# Mutating a nanobody against a DUF1820 family protein

The starting design was a 121-residue nanobody (VHH) directed at a DUF1820 family protein from Pseudomonadota.

Target sequence: MKIKPNLYRINYINQNQVYELYAKQIVTDSLLGFMSISGILFDLSEGVVIDPIEEQLKHEFKDVEVLHIPLAHVLKVEEVKHKKSCKIKPLKPNAVVTPLSNQPGPQQ

Starting nanobody: QVQLQESGGGLEQPGGSLRLSCATSGVGVSIDVLGWYRQAPGKQRELVATFFSETLIYYADFVEGRFTISRDNAKNTVYLQMNGLRPEDTAVYYCHAVAQYEGDDDFYHYWGQGTQVTVSS

Modelled complex:
Amino acid sequence: MKIKPNLYRINYINQNQVYELYAKQIVTDSLLGFMSISGILFDLSEGVVIDPIEEQLKHEFKDVEVLHIPLAHVLKVEEVKHKKSCKIKPLKPNAVVTPLSNQPGPQQ
Amino acid sequence: QVQLQESGGGLEQPGGSLRLSCATSGVGVSIDVLGWYRQAPGKQRELVATFFSETLIYYADFVEGRFTISRDNAKNTVYLQMNGLRPEDTAVYYCHAVAQYEGDDDFYHYWGQGTQVTVSS
Repeated sequence: MKIKPNLYRINYINQNQVYELYAKQIVTDSLLGFMSISGILFDLSEGVVIDPIEEQLKHEFKDVEVLHIPLAHVLKVEEVKHKKSCKIKPLKPNAVVTPLSNQPGPQQ
Repeated sequence: QVQLQESGGGLEQPGGSLRLSCATSGVGVSIDVLGWYRQAPGKQRELVATFFSETLIYYADFVEGRFTISRDNAKNTVYLQMNGLRPEDTAVYYCHAVAQYEGDDDFYHYWGQGTQVTVSS
């Protein structure tokens, strides 16, 4: 039996930005209305180049064992083979209009 | 541009079943998250179920095991199988998608126009 990949890449909204993180575990049934991720990975050793965003995120999450993300803030979840650099991207306004004017989800 | 087309709503008796479908279409786009929301008259729209991946699916507490979300990747279609229907399930059900376009790092949200589910009392 093949074991599922142990590495996830998650894009989610955090305080008007989009964070792209890597984690070993995700569950959706631990806290109602939240996606819970754990085993968040930061790779700072062995590189010749220091990634300031990776260092910032490592510091921001250094004492976090489990991160709970509101489900409406989760933009994408991928099962990946390799960790790449974590990212922080600007959150652009959702200007794409469908027939509905009201949208449930994050403000901004 | 992504388009979402719901179908499968209607009138049902308590204890009955309906299967909602949401066909997604778009050129040069990937659909990253698919889900169902509902809105009853005078209430806020509320999340029913979200498909993040085959191993990561969320259901709201009120679903109580009665509904099942699934995705057919070959048809780019998400389904909501609704069993054990109750009068309080009466609402307009909306399909929701989070999408990305090829070559674009931004995330876009799309909504269908909704399909009415009515469960008679």

Numbering runs sequentially along each chain, without an antibody scheme. The nanobody's CDR2 lay across target I26, T28, M35, L71, V74 and V77, with a hydrogen bond to target E79. CDR1 and CDR3 met target K76, and CDR3 also reached target L75 and K92. Framework residues added contacts, including some around target L100 and P104.

All structures here are predictions, and every change in binding was calculated from them rather than measured. Each variant was compared with the working design, the best so far. Residues belong to the nanobody unless marked as the target's.

## 1. S53Y+Y58D

S53Y+Y58D was computed to be strongly unfavorable, and no reliable pose emerged. In CDR2, S53 had only grazed target E79, while Y58 had rested against target L32, G33 and L71. Aspartate would put a charge on that nonpolar patch, although the bulkier residue at 53 could also have been responsible.

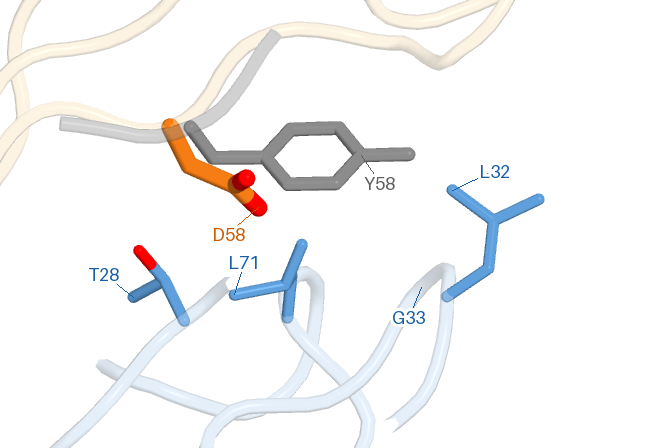
Y58D overlaid on the earlier pose, with the old side chain gray, the new one orange, and target T28, L32, G33 and L71 blue. In every panel, a dashed line is a polar contact in that particular model; some don't hold up in repeat predictions, and the text doesn't count them.

## 2. T55N+L56F

This CDR2 pair was computed to be unfavorable. N55 lost threonine's hydrogen bond to target E79, while F56 extended leucine's contact with target I26 to target Y8 and V77. The pose shifted: F107 gained target V18, but I57 lost its backbone hydrogen bond to target T28. The extra packing apparently did not repay the lost bonds.

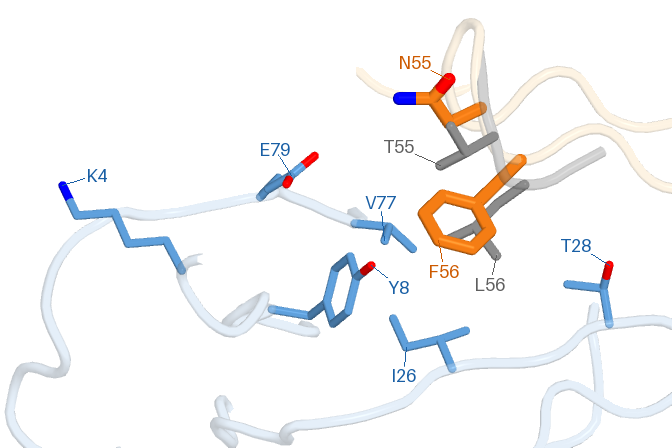
T55N+L56F near target Y8, I26, T28, V77 and E79.

## 3. V33D+L56V

V33D+L56V was computed to be very unfavorable, leaving the binding mode uncertain. V33 in CDR1 had lightly touched target V74, L75 and K76, where a partly buried carboxylate could be costly. The shorter valine at 56 may also have struggled to reach target I26.

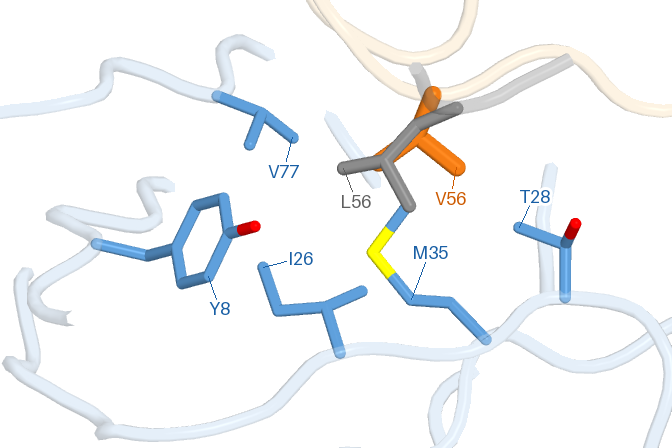
L56V overlaid on the earlier pose, near target I26, M35 and V77.

## 4. Q100E+D106G

Together, these CDR3 mutations were computed to be favorable. E100 replaced glutamine's hydrogen bond to target K76 with a salt bridge and packing. G106 gave up aspartate's salt bridge to target K92, but D104 formed one instead. Pairing both lysines with acids plausibly helped, and both mutations entered the working design.

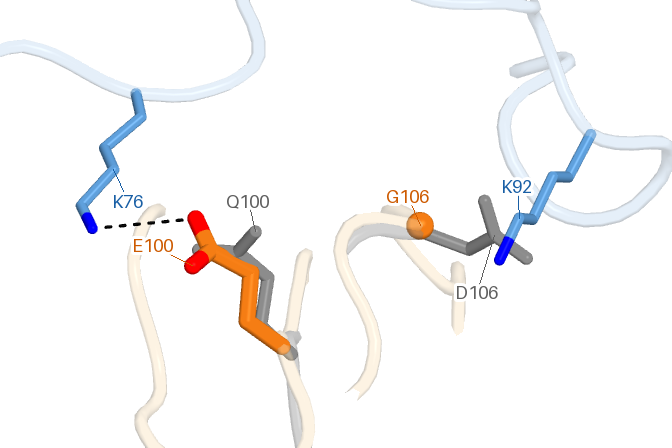
Q100E+D106G with target K76 and K92.

## 5. Y58E+Y108H

The outcome for Y58E+Y108H was computed to be strongly unfavorable, with no dependable pose. Y58 had covered target G33 and L71, whereas Y108 in CDR3 had merely brushed target K92 and N94. As in variant 1, an acid probably suited position 58 poorly, though neither variant tested it alone.

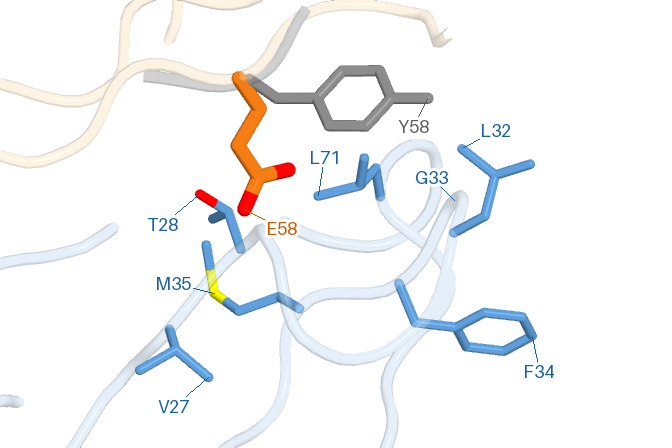
Y58E overlaid on the earlier pose, near target L32, G33 and L71.

## 6. D32A+F107L

D32A+F107L was computed to be highly unfavorable, and the nanobody could not be placed with confidence. D32 in CDR1 had lain against target K76, and F107 in CDR3 against target N11, V18, L75 and K76. Losing either the charge beside the lysine or the broad aromatic face could explain the result.

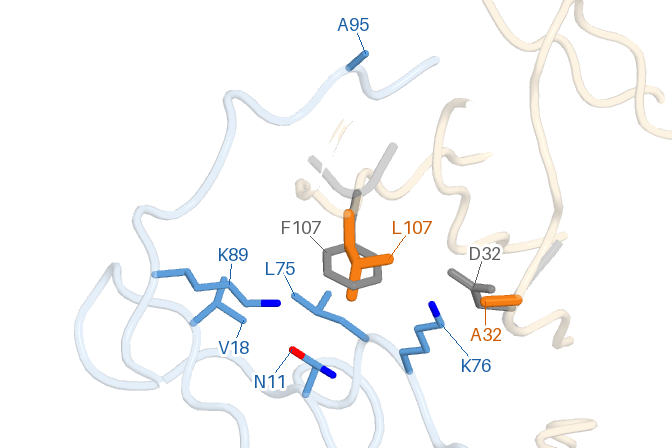
D32A+F107L near target N11, V18, L75 and K76.

## 7. F52W+F107V

Changing both phenylalanines was computed to be strongly unfavorable and gave no trustworthy pose. F52 in CDR2 had sat among target M35, L71, V74 and V77. Tryptophan may have been too large for that hydrophobic site, and valine too small to cover the surface under F107.

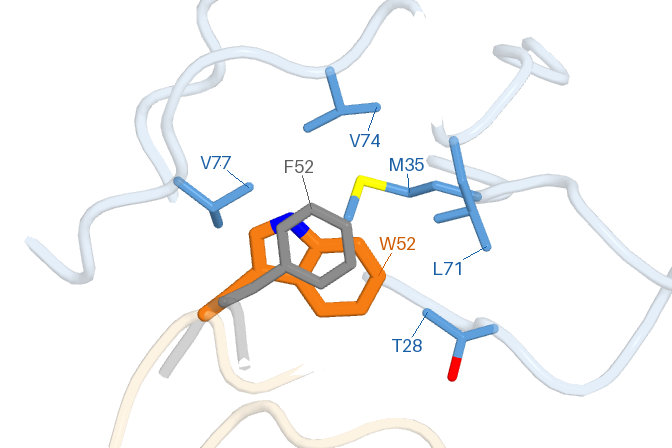
F52W among target M35, L71, V74 and V77.

## 8. F52L+D104W

F52L+D104W was computed to be very unfavorable, and the pose was unresolved. Leucine kept position 52 hydrophobic but lacked the flat ring, while tryptophan at 104 could not form a salt bridge with target K92. Site 52 may need a particular shape, though the lost charge is an equally possible cause.

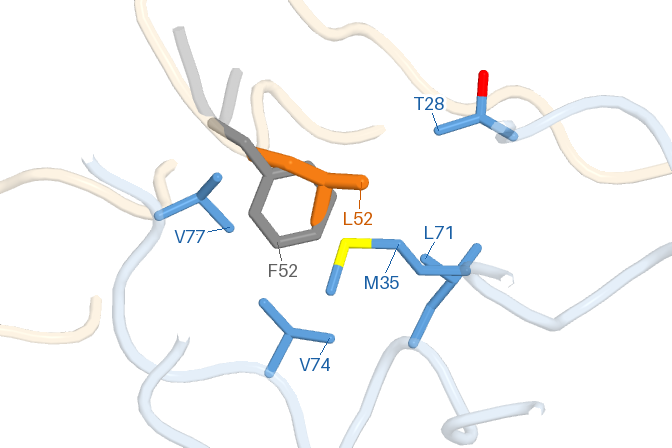
F52L among target M35, L71, V74 and V77.

## 9. L56N+E100W

This combination was computed to be strongly unfavorable, without a credible pose. L56 had contacted target I26 and V77, poor partners for a polar amide. Tryptophan at 100 removed an acid paired with target K76, so both mutations probably mismatched their surroundings.

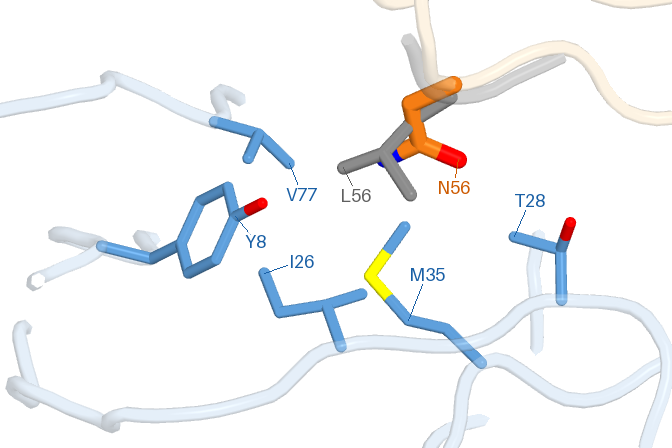
L56N overlaid on the earlier pose, near target I26 and V77.

## 10. T55K+F107D

T55K+F107D was computed to be highly unfavorable, and no convincing complex was predicted. T55 had hydrogen-bonded to target E79, and although lysine could in principle pair with that acid, it is much longer. Aspartate at 107 would bring charge toward target V18 and L75, a likely penalty.

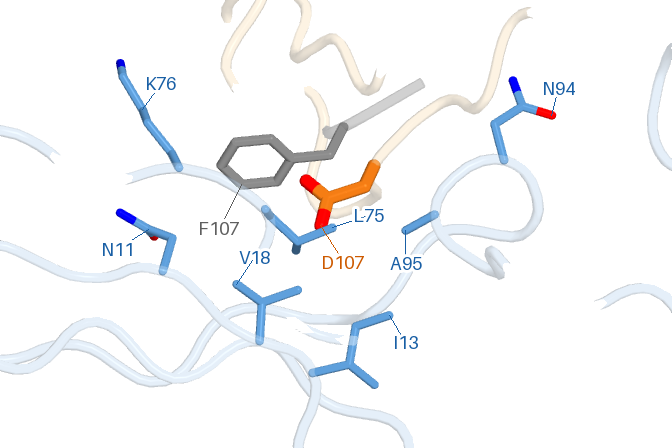
F107D overlaid on the earlier pose, near target N11, V18, L75 and K76.

## 11. I57L+V98I

I57L+V98I was computed to be favorable and was carried forward. L57 kept the backbone hydrogen bond to target T28, while I98 in CDR3 only skimmed target V74 and L75, having packed on the latter as valine. These local contacts do not explain the gain.

Elsewhere, S53 settled against target E79, E54 made a backbone hydrogen bond to it, and T55 bonded to target Y8. That may have outweighed the loss of L47's contact with target L71 and Y58's with target G33.

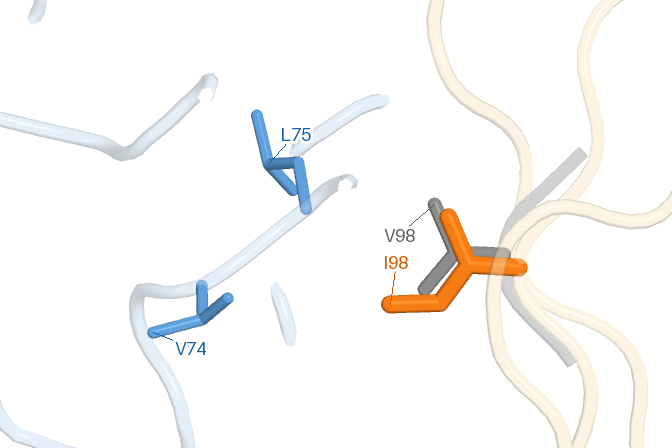
V98I beside target V74 and L75.

## 12. V33I+S53T

Adding a methyl group at each position was computed to be favorable. I33 packed against target V74, L75 and K76, where valine had made only glancing contact. T53 retained serine's hydrogen bond to target E79 and also reached target V77.

E54 lost its bond to target E79, and L56 lost contact with target V27 and M35. Better filling of small gaps presumably compensated, and both mutations joined the working design.

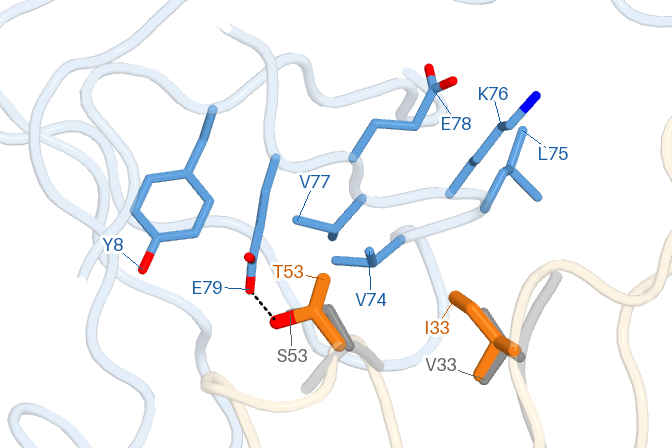
V33I+S53T along target V74, L75, K76, V77 and E79.

## 13. D32I+D105T

D32I+D105T was computed to be strongly unfavorable. I32 still touched target K76 but lost aspartate's salt bridge, while T105 in CDR3 turned a faint contact with target K92 into a hydrogen bond. Packing of I33 on target K76 and of T55 on target E79 also disappeared. The missing salt bridge was the likeliest cause.

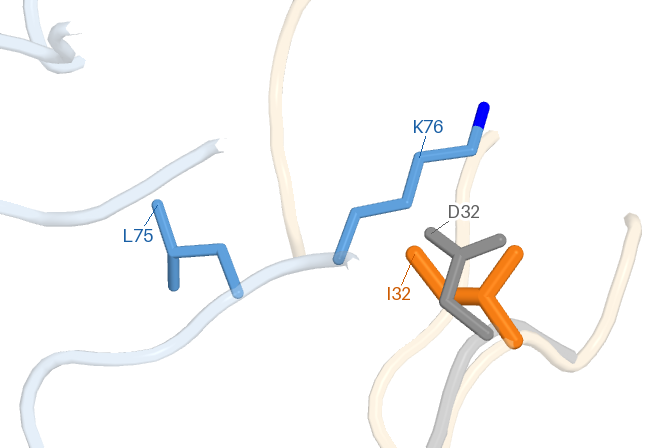
D32I beside target L75 and K76.

## 14. I98P+G106F

These CDR3 mutations were computed to be very unfavorable. P98 kept the contact that I98 by then made with target L75, and F106 reached target P90 and K92, where glycine had hardly touched the lysine. In the shifted pose, E100 gained a salt bridge to target K89 and F107 contacted target V18.

However, D104 lost its salt bridge to target K92, T55 its packing on target E79, and Y58 its contact with target T28. Adding proline and removing glycine both restrict a backbone, which may have distorted the loop.

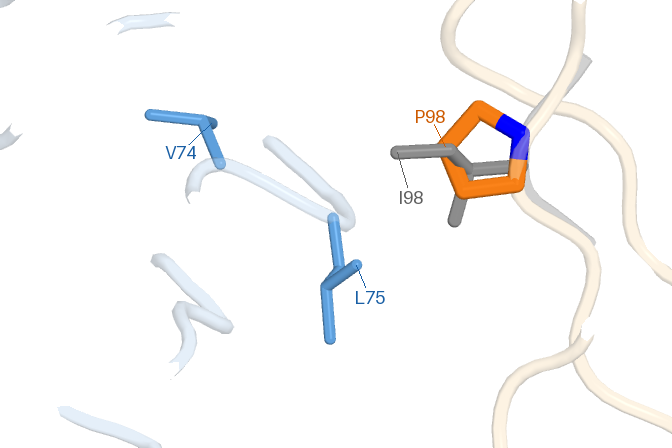
I98P near target V74 and L75, with the old binder overlaid on the new pose.

## 15. I33Y+G106L

I33Y+G106L was computed to be strongly unfavorable, with no well-defined pose. Tyrosine may have overfilled the space that I33 occupied against target V74, L75 and K76. Leucine at 106, near target K92, could also have cost the loop useful flexibility.

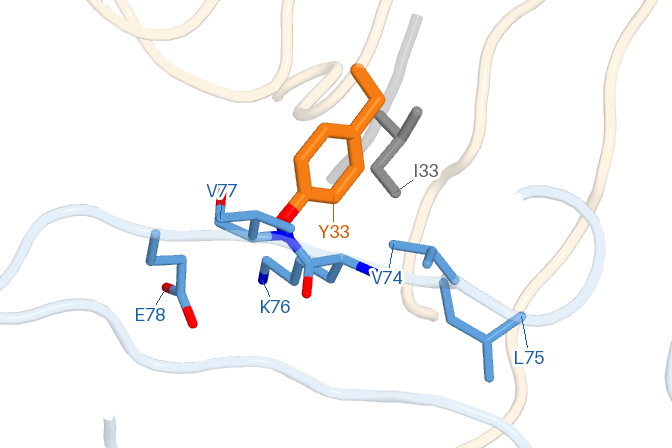
I33Y beside target V74, L75 and K76.

## 16. L57S+D105T

L57S+D105T was computed to be roughly neutral and was not kept. S57 preserved the hydrogen bond to target T28, as expected for a backbone interaction, and T105 again bonded to target K92. D61 gained contact with target L32, while T55 lost packing on target E79. Tolerance of D105T here suggested that D32I drove the decline in variant 13.

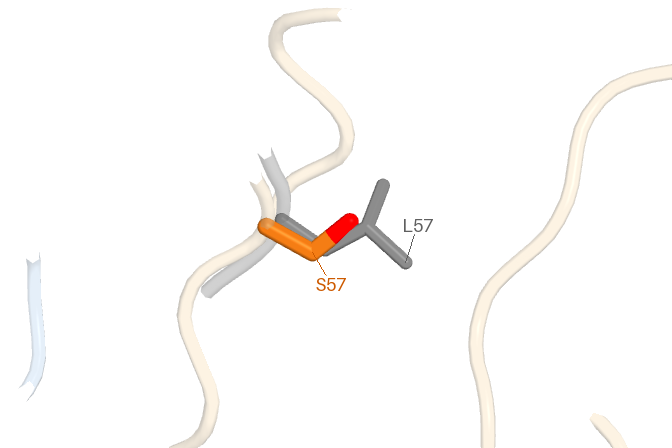
L57S, with no target residue close enough to be drawn.

## What the predictions favor

The best design was variant 12, carrying V33I+S53T+I57L+V98I+Q100E+D106G. It was computed to be much more favorable than the start, with a confidently predicted interface.

Final nanobody: QVQLQESGGGLEQPGGSLRLSCATSGVGVSIDILGWYRQAPGKQRELVATFFTETLLYYADFVEGRFTISRDNAKNTVYLQMNGLRPEDTAVYYCHAIAEYEGDDGFYHYWGQGTQVTVSS

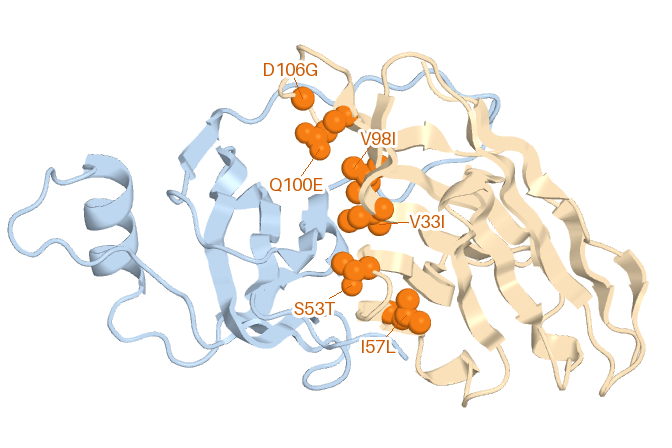
The final complex, with the target pale blue, the nanobody pale orange, and mutated side chains as orange spheres.

Because mutations came in pairs, individual preferences remain inferences. The predictions favor a closely fitted hydrophobic core: F52 among target M35, L71, V74 and V77, L56 on target I26, Y58 on target L71, and F107 on target L75 and K76. Medium-sized aliphatic residues suit positions 33 and 98, beside target L75.

Around that core, they favor acids at 32 and 100 for target K76 and at 104 for target K92, with threonines at 53 and 55 for target E79. Position 57 appears to bond to target T28 regardless of side chain, and glycine suits 106.

The changes to avoid are placing charged or polar groups on the hydrophobic patches, resizing the phenylalanines, removing acids that leave those lysines less well paired, and crowding position 33 or stiffening CDR3.